# A nanobody against a DUF3791 protein

An aspartate in a target loop sits amid this binding site, met by an arginine, a lysine and a tyrosine from the binder. The target is a DUF3791 domain-containing protein from Eubacteriales, and the binder is a 113-residue nanobody. All structures and changes in binding here are computed, not measured.

Target sequence: MRKDAKQYMLSVVETIIKKYNLSEIESYRLVKYSFLYDSLVKFPDETFHDDIETNADIIYGDYISENLLKM

Starting nanobody: EVQLVESGGGVVQPGGSLRLSCVASRIDVSSSIMAWYRQTPGNQRDWLATIYGKDRLSYADSVKGRFTVSRDNAKNTVYLQMNSLRPEDTALYYCRDKRGNYWGQGTLVTVSS

Backbone model:
């Protein structure tokens, strides 16, 4: 992954930490195993212009939905 | 294979309106992350709007208040309603499935007097 794509990924991780009060380790895992990781690998230039908070909200929402389905 | 087919582009005067459609196959738009982008020559595709979850919406500042994204799950179609069009809105408009990273072929919008 390009250095600038990694920085974008970390910005999304930080947004999850701050907005949803999740640990750094768990927030990093959520982003790494999300749709966003593949997007940053395949389409970094377009992905840099995606809204960071929107991506964070989707990733966290997926996490919550997955946990509810496991219950 | 997933296919996204945009339509509804055309030539319109400044201040006019257009409605773009994106018909999807082999994915379910109701459970995906669907987004619109546009591209001018020599530039990357720029994000405009996203629809996801239970009709959660997000817009780029440049189109907020003028563009509206929506979907019809029964037709497996996403729409982009574009109002108050300006010459700088002239571009090739793309639909994208962000979960699978699929792109449509684009539909051309020209805003010209």
């Amino acid at each position: 992954m390009r250095k600038d794509a990694k920085q974008y990924m970390l910005s999304v991780v930080e947004t999850i930490i701050k907005k949803y009060n999740l640990s750094e380790i768990e927030s990093y895992r959520l982003v790494k195993y999300s749709f966003l990781y593949d997007s940053l690998v395949k389409f970094p230039d377009e992905t840099f212009h995606d809204d960071i908070e929107t991506n964070a909200d989707i990733i966290y929402g997926d996490y919550i939905s997955e946990n509810l389905l496991k219950m | 294979e997933v296919q996204l087919v945009e339509s509804g582009g055309g030539v319109v005067q400044p201040g006019g309106s257009l409605r773009l459609s994106c018909v999807a196959s082999r994915i379910d738009v109701s459970s995906s992350i669907m987004a619109w982008y546009r591209q001018t020559p020599g530039n990357q595709r720029d994000w405009l709007a996203t629809i996801y979850g239970k009709d959660r919406l997000s817009y780029a500042d440049s189109v907020k208040g003028r563009f509206t994204v929506s979907r019809d799950n029964a037709k497996n179609t996403v729409y982009l309603q574009m109002n108050s069009l300006r010459p700088e809105d002239t571009a090739l408009y793309y639909c994208r499935d962000k979960r699978g990273n699929y792109w449509g072929q684009g539909t051309l919008v020209t805003v010209s007097s």

Numbering runs sequentially along each chain and follows no antibody scheme. The aspartate is target D50, and the rest of the site is mostly helical and rich in acidic residues. Every replacement is made in the binder, and each variant is compared with the template, meaning the best design so far.

## CDR3 and CDR2 along the target's helices

Problem: Should we expect R99H to leave binding intact, or change it?

Solution: Change it, much for the worse, according to the prediction. R99 in CDR3 forms a salt bridge with target D62. Histidine only grazes target F35 and D62, and binder Q44 stops packing against target H49. Shorter and mostly uncharged, histidine probably cannot stand in for arginine's long positive side chain.

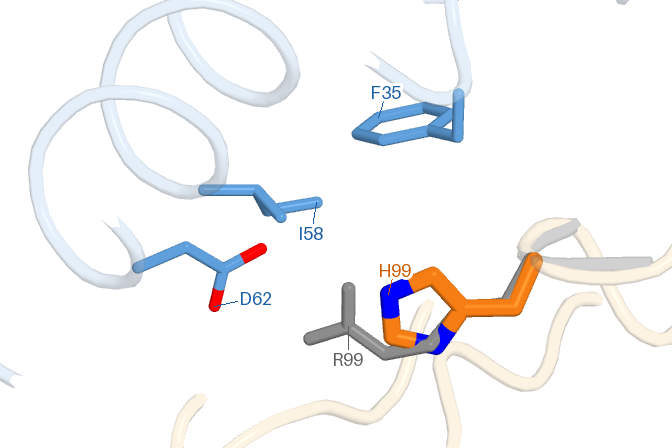
R99H near target F35, I58 and D62, with the old side chain in gray, the new one in orange and target residues in blue. These views use one predicted model apiece and draw its polar contacts as dashes; the text goes by what most predictions agree on, which may be fewer bonds.

Problem: What verdict would you give Y52R?

Solution: Unfavorable; predicted binding drops sharply. Y52 in CDR2 rests against target I58, whereas arginine cannot be placed with confidence. A flexible, charged side chain is plausibly a poor partner for isoleucine, even on an acidic target.

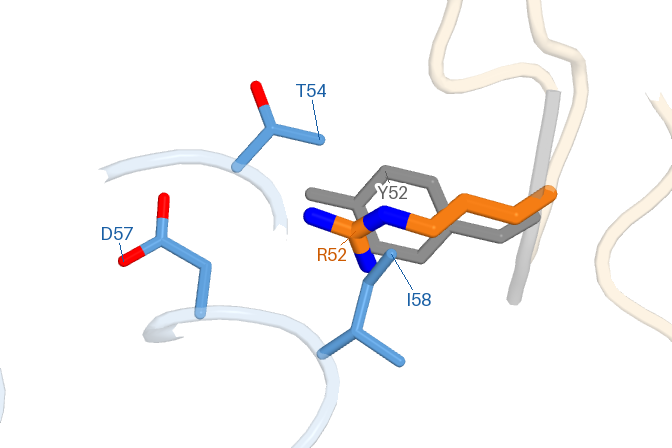
Y52R beside target T54, D57 and I58.

Problem: What is the binding outcome of N101Q?

Solution: A predicted improvement. N101 in CDR3 hydrogen-bonds to target D38 and lies against S39 and F43. Glutamine instead hydrogen-bonds to target S39 and the backbone of F35, while packing along D38, S39 and K42. Its extra methylene seems to carry the same amide to better partners on the helix. Q101 joins the template.

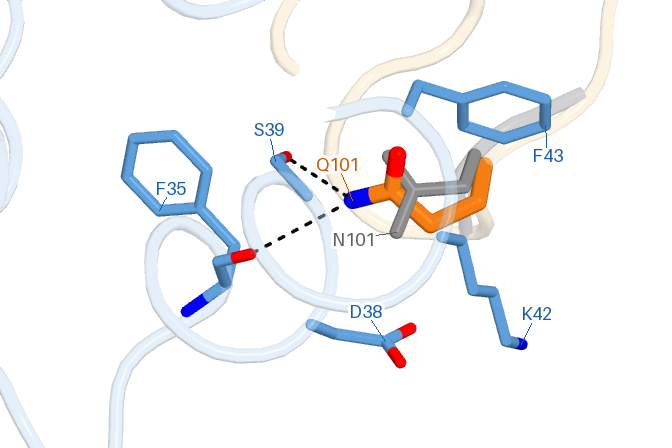
N101Q among target F35, D38, S39, K42 and F43.

Problem: Can you tell whether Y52W improves or worsens binding?

Solution: The modelling says it improves it. Tyrosine packs against target I58, and tryptophan keeps that contact while also covering T54. The broader ring probably buries more of this helix face. The template now carries W52 and Q101.

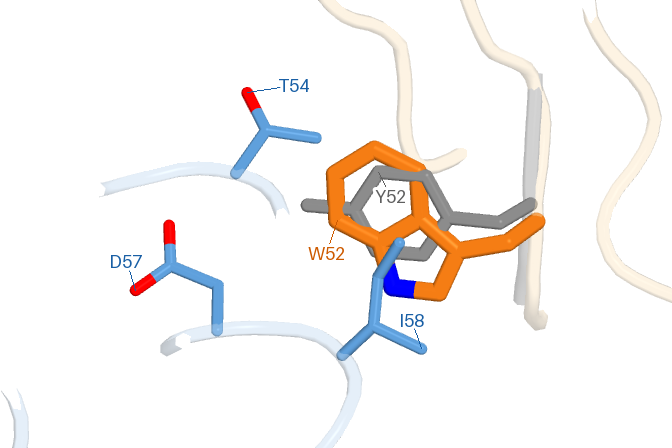
Y52W beside target T54, D57 and I58.

Problem: Were the binder to carry Q101V, how would it fare against the template?

Solution: It is predicted to fare far worse. Valine touches target K42 and F43, but its side chain cannot make glutamine's hydrogen bonds to S39 and the F35 backbone. Binder Q44 also loses its hydrogen bond to target H49, and binder R96 its salt bridge to target D50. Nonpolar packing appears to be a poor trade for the amide, so Q101 stays.

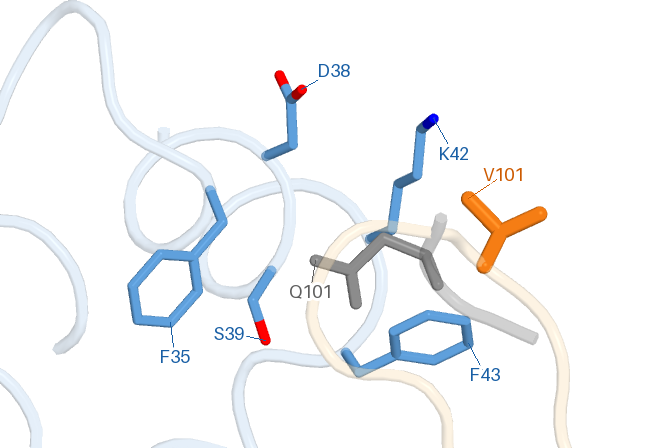
Q101V among target F35, D38, S39, K42 and F43.

Problem: Should we expect R56K to preserve binding, or alter it?

Solution: Preserve it, as far as the prediction shows. In the template, R56 of CDR2 forms a salt bridge with target D57, while lysine finds no lasting partner. That bridge apparently adds little, as is common for charge pairs exposed to water. The template keeps R56.

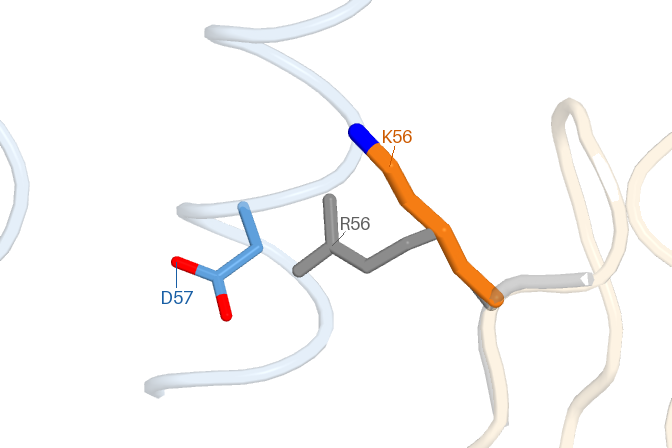
R56K near target D57.

## Around target D50 and the neighboring helices

Problem: What verdict does K98E earn?

Solution: Unfavorable; computed binding falls steeply. The template's K98, in CDR3, lies against target F35, forms a salt bridge with D50 and hydrogen-bonds to N55. Glutamate has no reliable placement. Repulsion from target D50 is a likely contributor, since the replacement reverses the charge.

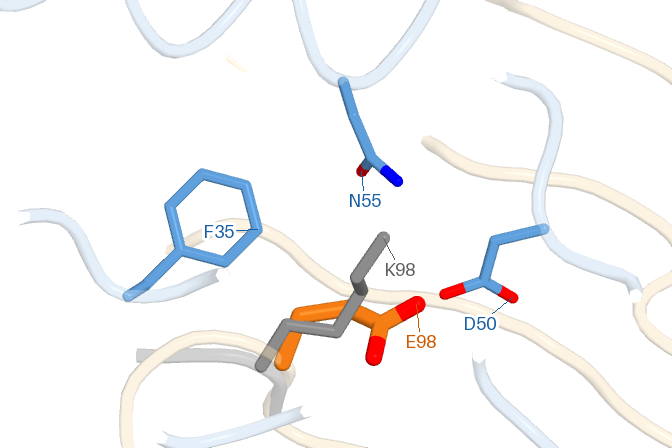
K98E near target F35, D50 and N55, with the variant overlaid on the earlier design's pose.

Problem: What does W52N do to binding?

Solution: It brings a large predicted reduction. Tryptophan covers target T54 and I58, while the model settles on no dependable position for asparagine. A small polar amide presumably lacks the broad surface that an aromatic ring offers this patch.

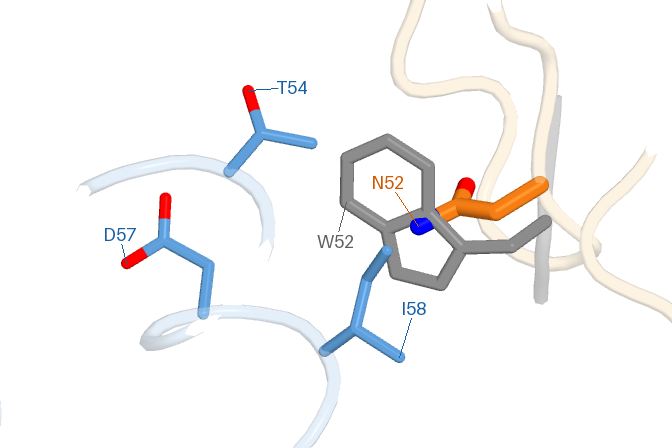
W52N beside target T54, D57 and I58.

Problem: Does R99D improve or worsen binding?

Solution: It worsens predicted binding greatly. The salt bridge to target D62 disappears, aspartate holds no consistent contact, and the binder shifts on the target. Binder Q44 and Q101 lose hydrogen bonds to target H49 and S39, respectively, and binder R45 stops packing on target E46. Together with the histidine variant, this suggests that position 99 needs a positive charge within reach of target D62.

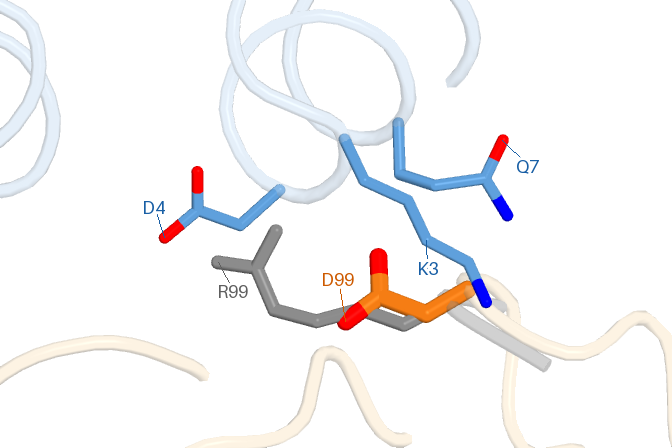
R99D with target K3, D4 and Q7, the earlier binder overlaid on the variant's pose.

Problem: How would a binder carrying W52D compare with the template?

Solution: It would be expected to bind much less well. Aspartate still touches target I58 but gives up T54. Binder R56 gains packing against target D57, yet binder R96 loses its bridge to target D50 and binder Q101 its bond to the target F35 backbone. Touching the isoleucine seems insufficient, since the aromatic residues outperform every charged or small polar one tried here.

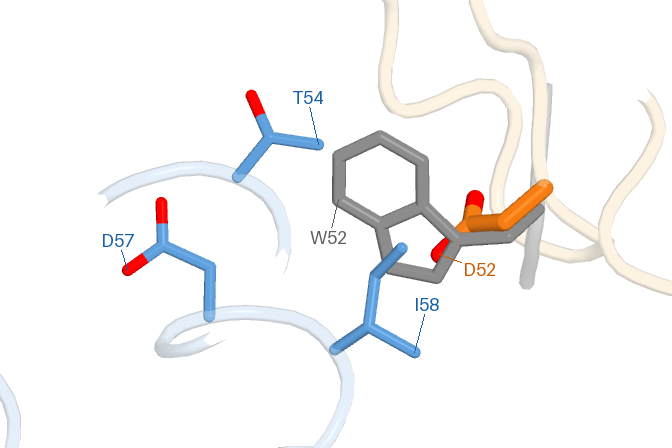
W52D beside target T54, D57 and I58.

Problem: Should we expect R96G to leave binding as it is?

Solution: No; the prediction is a large change for the worse. R96 in CDR3 links two parts of the site, hydrogen-bonding to target S39 and pairing with D50. With glycine, the modelled arrangement is uncertain. Removing the side chain removes the means of making those links, and it may also loosen the loop.

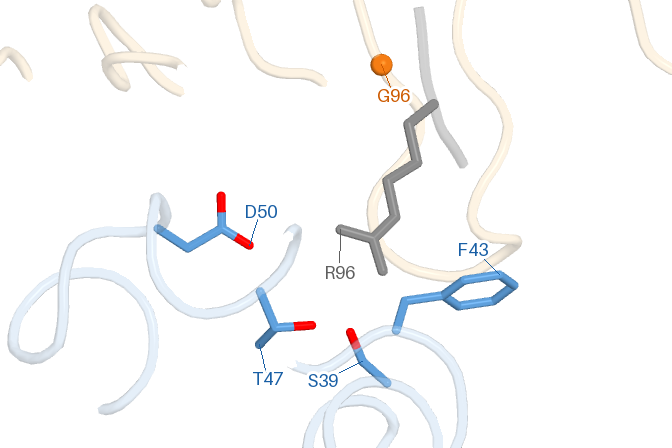
R96G near target S39, F43, T47 and D50.

Problem: What is your verdict on Q101S?

Solution: Unfavorable; modelled binding goes far down. Serine only packs against target F43, giving up glutamine's hydrogen bonds and its packing along D38, S39 and K42. Polarity alone does not seem to suffice. Asparagine, valine and serine are all shorter than glutamine, which points to reach as part of its advantage.

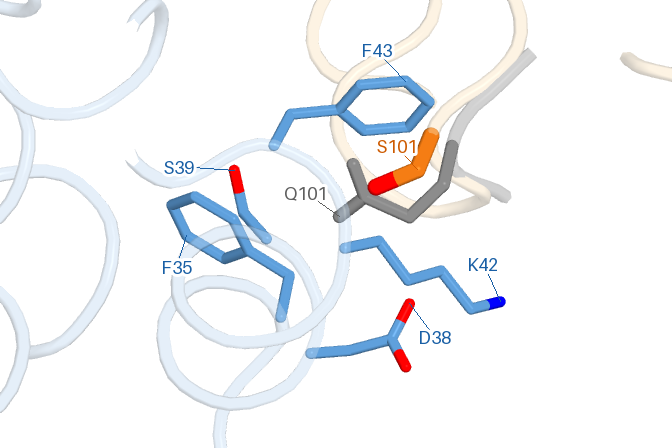
Q101S among target F35, D38, S39, K42 and F43.

## CDR3 and CDR2 facing the target's aspartates

Problem: What is the binding outcome of K98R?

Solution: A large computed reduction. Like lysine, arginine packs against target F35, pairs with D50 and hydrogen-bonds to N55, so the contacts do not explain the loss. The bulkier guanidinium group might fit less comfortably, but that is conjecture. Keeping a charge and its partners does not guarantee an equivalent design.

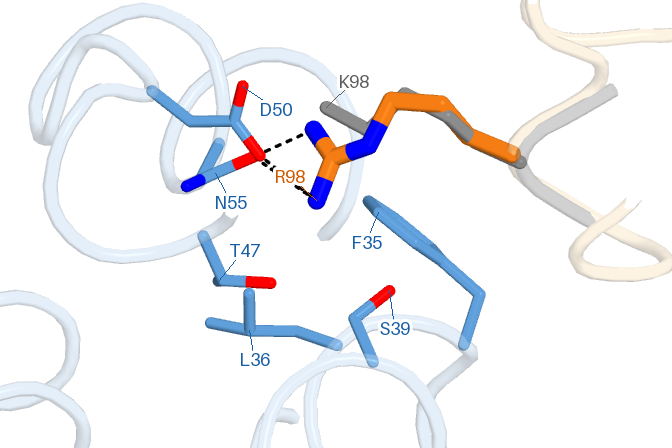
K98R among target F35, L36, S39, T47, D50 and N55.

Problem: Can you tell whether R96L helps or harms binding?

Solution: It is predicted to do great harm. Arginine's links to target S39 and D50 vanish, and leucine makes no persistent contact in their place. Binder Q101 also loses its hydrogen bond to the target F35 backbone. Hydrophobic bulk seems no more able than glycine to serve these polar partners.

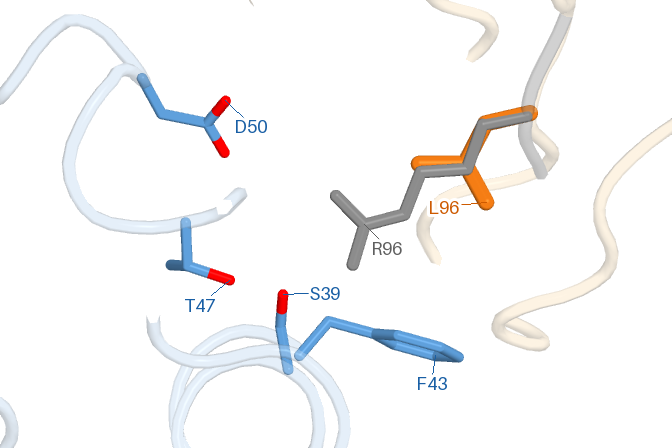
R96L near target S39, F43, T47 and D50.

Problem: Were the binder to carry R96I, how would it fare?

Solution: Far worse than the template, in the prediction. Isoleucine engages neither target S39 nor D50, and has no other stable partner. Elsewhere, binder R45 loses its salt bridge to target E46, binder K98 its hydrogen bond to target N55, and binder Q101 its bond to the target F35 backbone. The results at position 96 suggest that arginine's charge and hydrogen bonding help hold the wider interface in place.

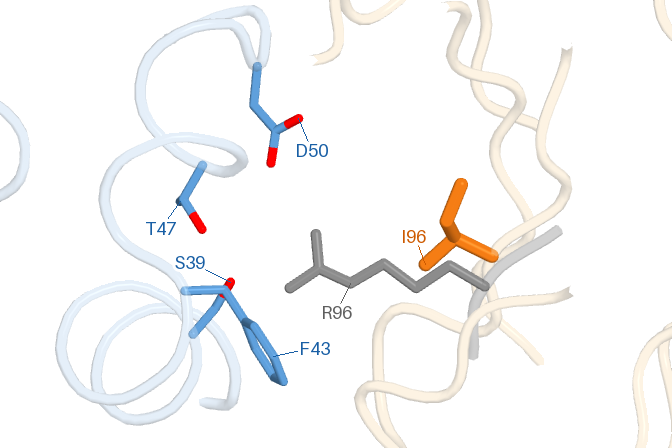
R96I near target S39, F43, T47 and D50.

Problem: Should we expect R56Y to leave binding intact, or change it?

Solution: Leave it about intact, by the computed comparison. The salt bridge to target D57 goes, and tyrosine forms no regular contact. Since lysine and tyrosine are both tolerated, position 56 probably contributes little. With no gain on offer, the template retains R56.

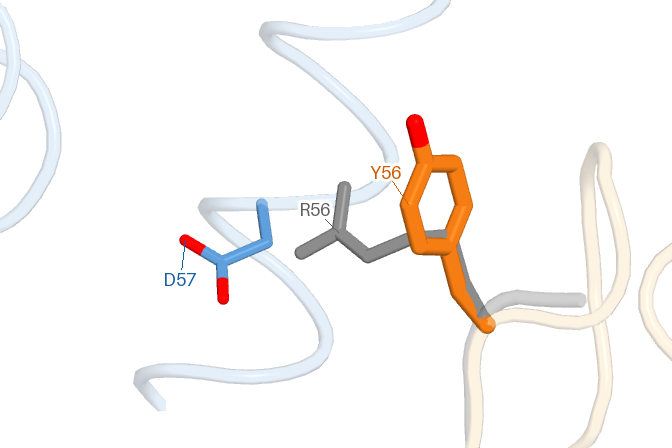
R56Y near target D57.

Problem: What verdict would you give K98V?

Solution: Unfavorable; predicted binding is much weaker. Valine merely brushes target F35 and D50, without lysine's salt bridge or its hydrogen bond to target N55. Binder Y37 and R45 gain packing on target H49, and binder T50 on target T54. However, binder Q44 loses its hydrogen bond to target H49, and binder R45 its packing and salt bridge with target E46. Given the glutamate and arginine variants, this position appears to need lysine's shape as well as its charge.

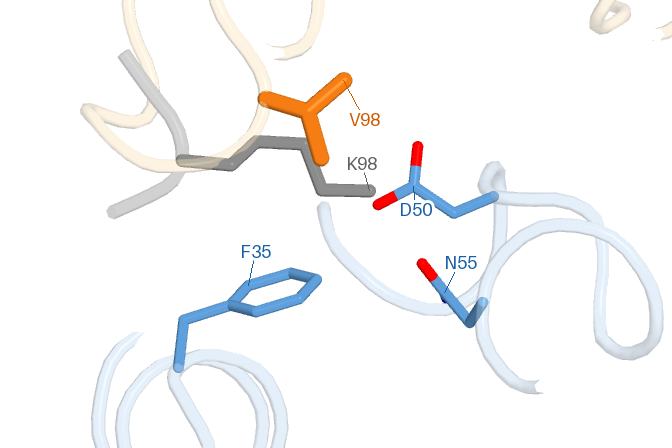
K98V near target F35, D50 and N55.

## The whole interface

The best design carries N101Q and Y52W. Its interface is modelled with confidence, and it is predicted to bind far better than the starting nanobody.

Final nanobody: EVQLVESGGGVVQPGGSLRLSCVASRIDVSSSIMAWYRQTPGNQRDWLATIWGKDRLSYADSVKGRFTVSRDNAKNTVYLQMNSLRPEDTALYYCRDKRGQYWGQGTLVTVSS

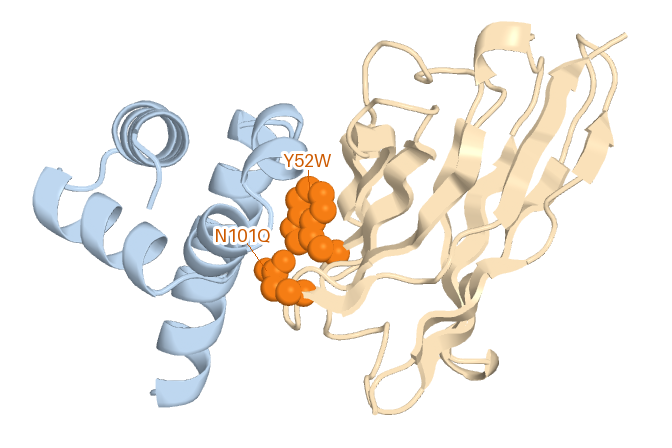
The final complex, with the target in pale blue, the binder in pale orange and the side chains that differ from the start as orange spheres.

The predictions favor a positively charged CDR3, with particular side chains in particular places: R96 between target S39 and D50, K98 against target F35, D50 and N55, and R99 opposite target D62. They also favor glutamine's long amide at binder position 101, reaching target S39 and the F35 backbone. At binder position 52 they favor a large aromatic ring, preferably tryptophan, over target T54 and I58. Binder position 56 is tolerant.

Binder I33 and S58 and the framework residues Y37, Q44, R45, W47 and W103 also meet the target, but they are not varied, so their importance is untested.

The predictions argue against acidic or uncharged substitutes for the basic CDR3 residues, arginine at 98, short side chains at 101, and charged or small polar ones at 52.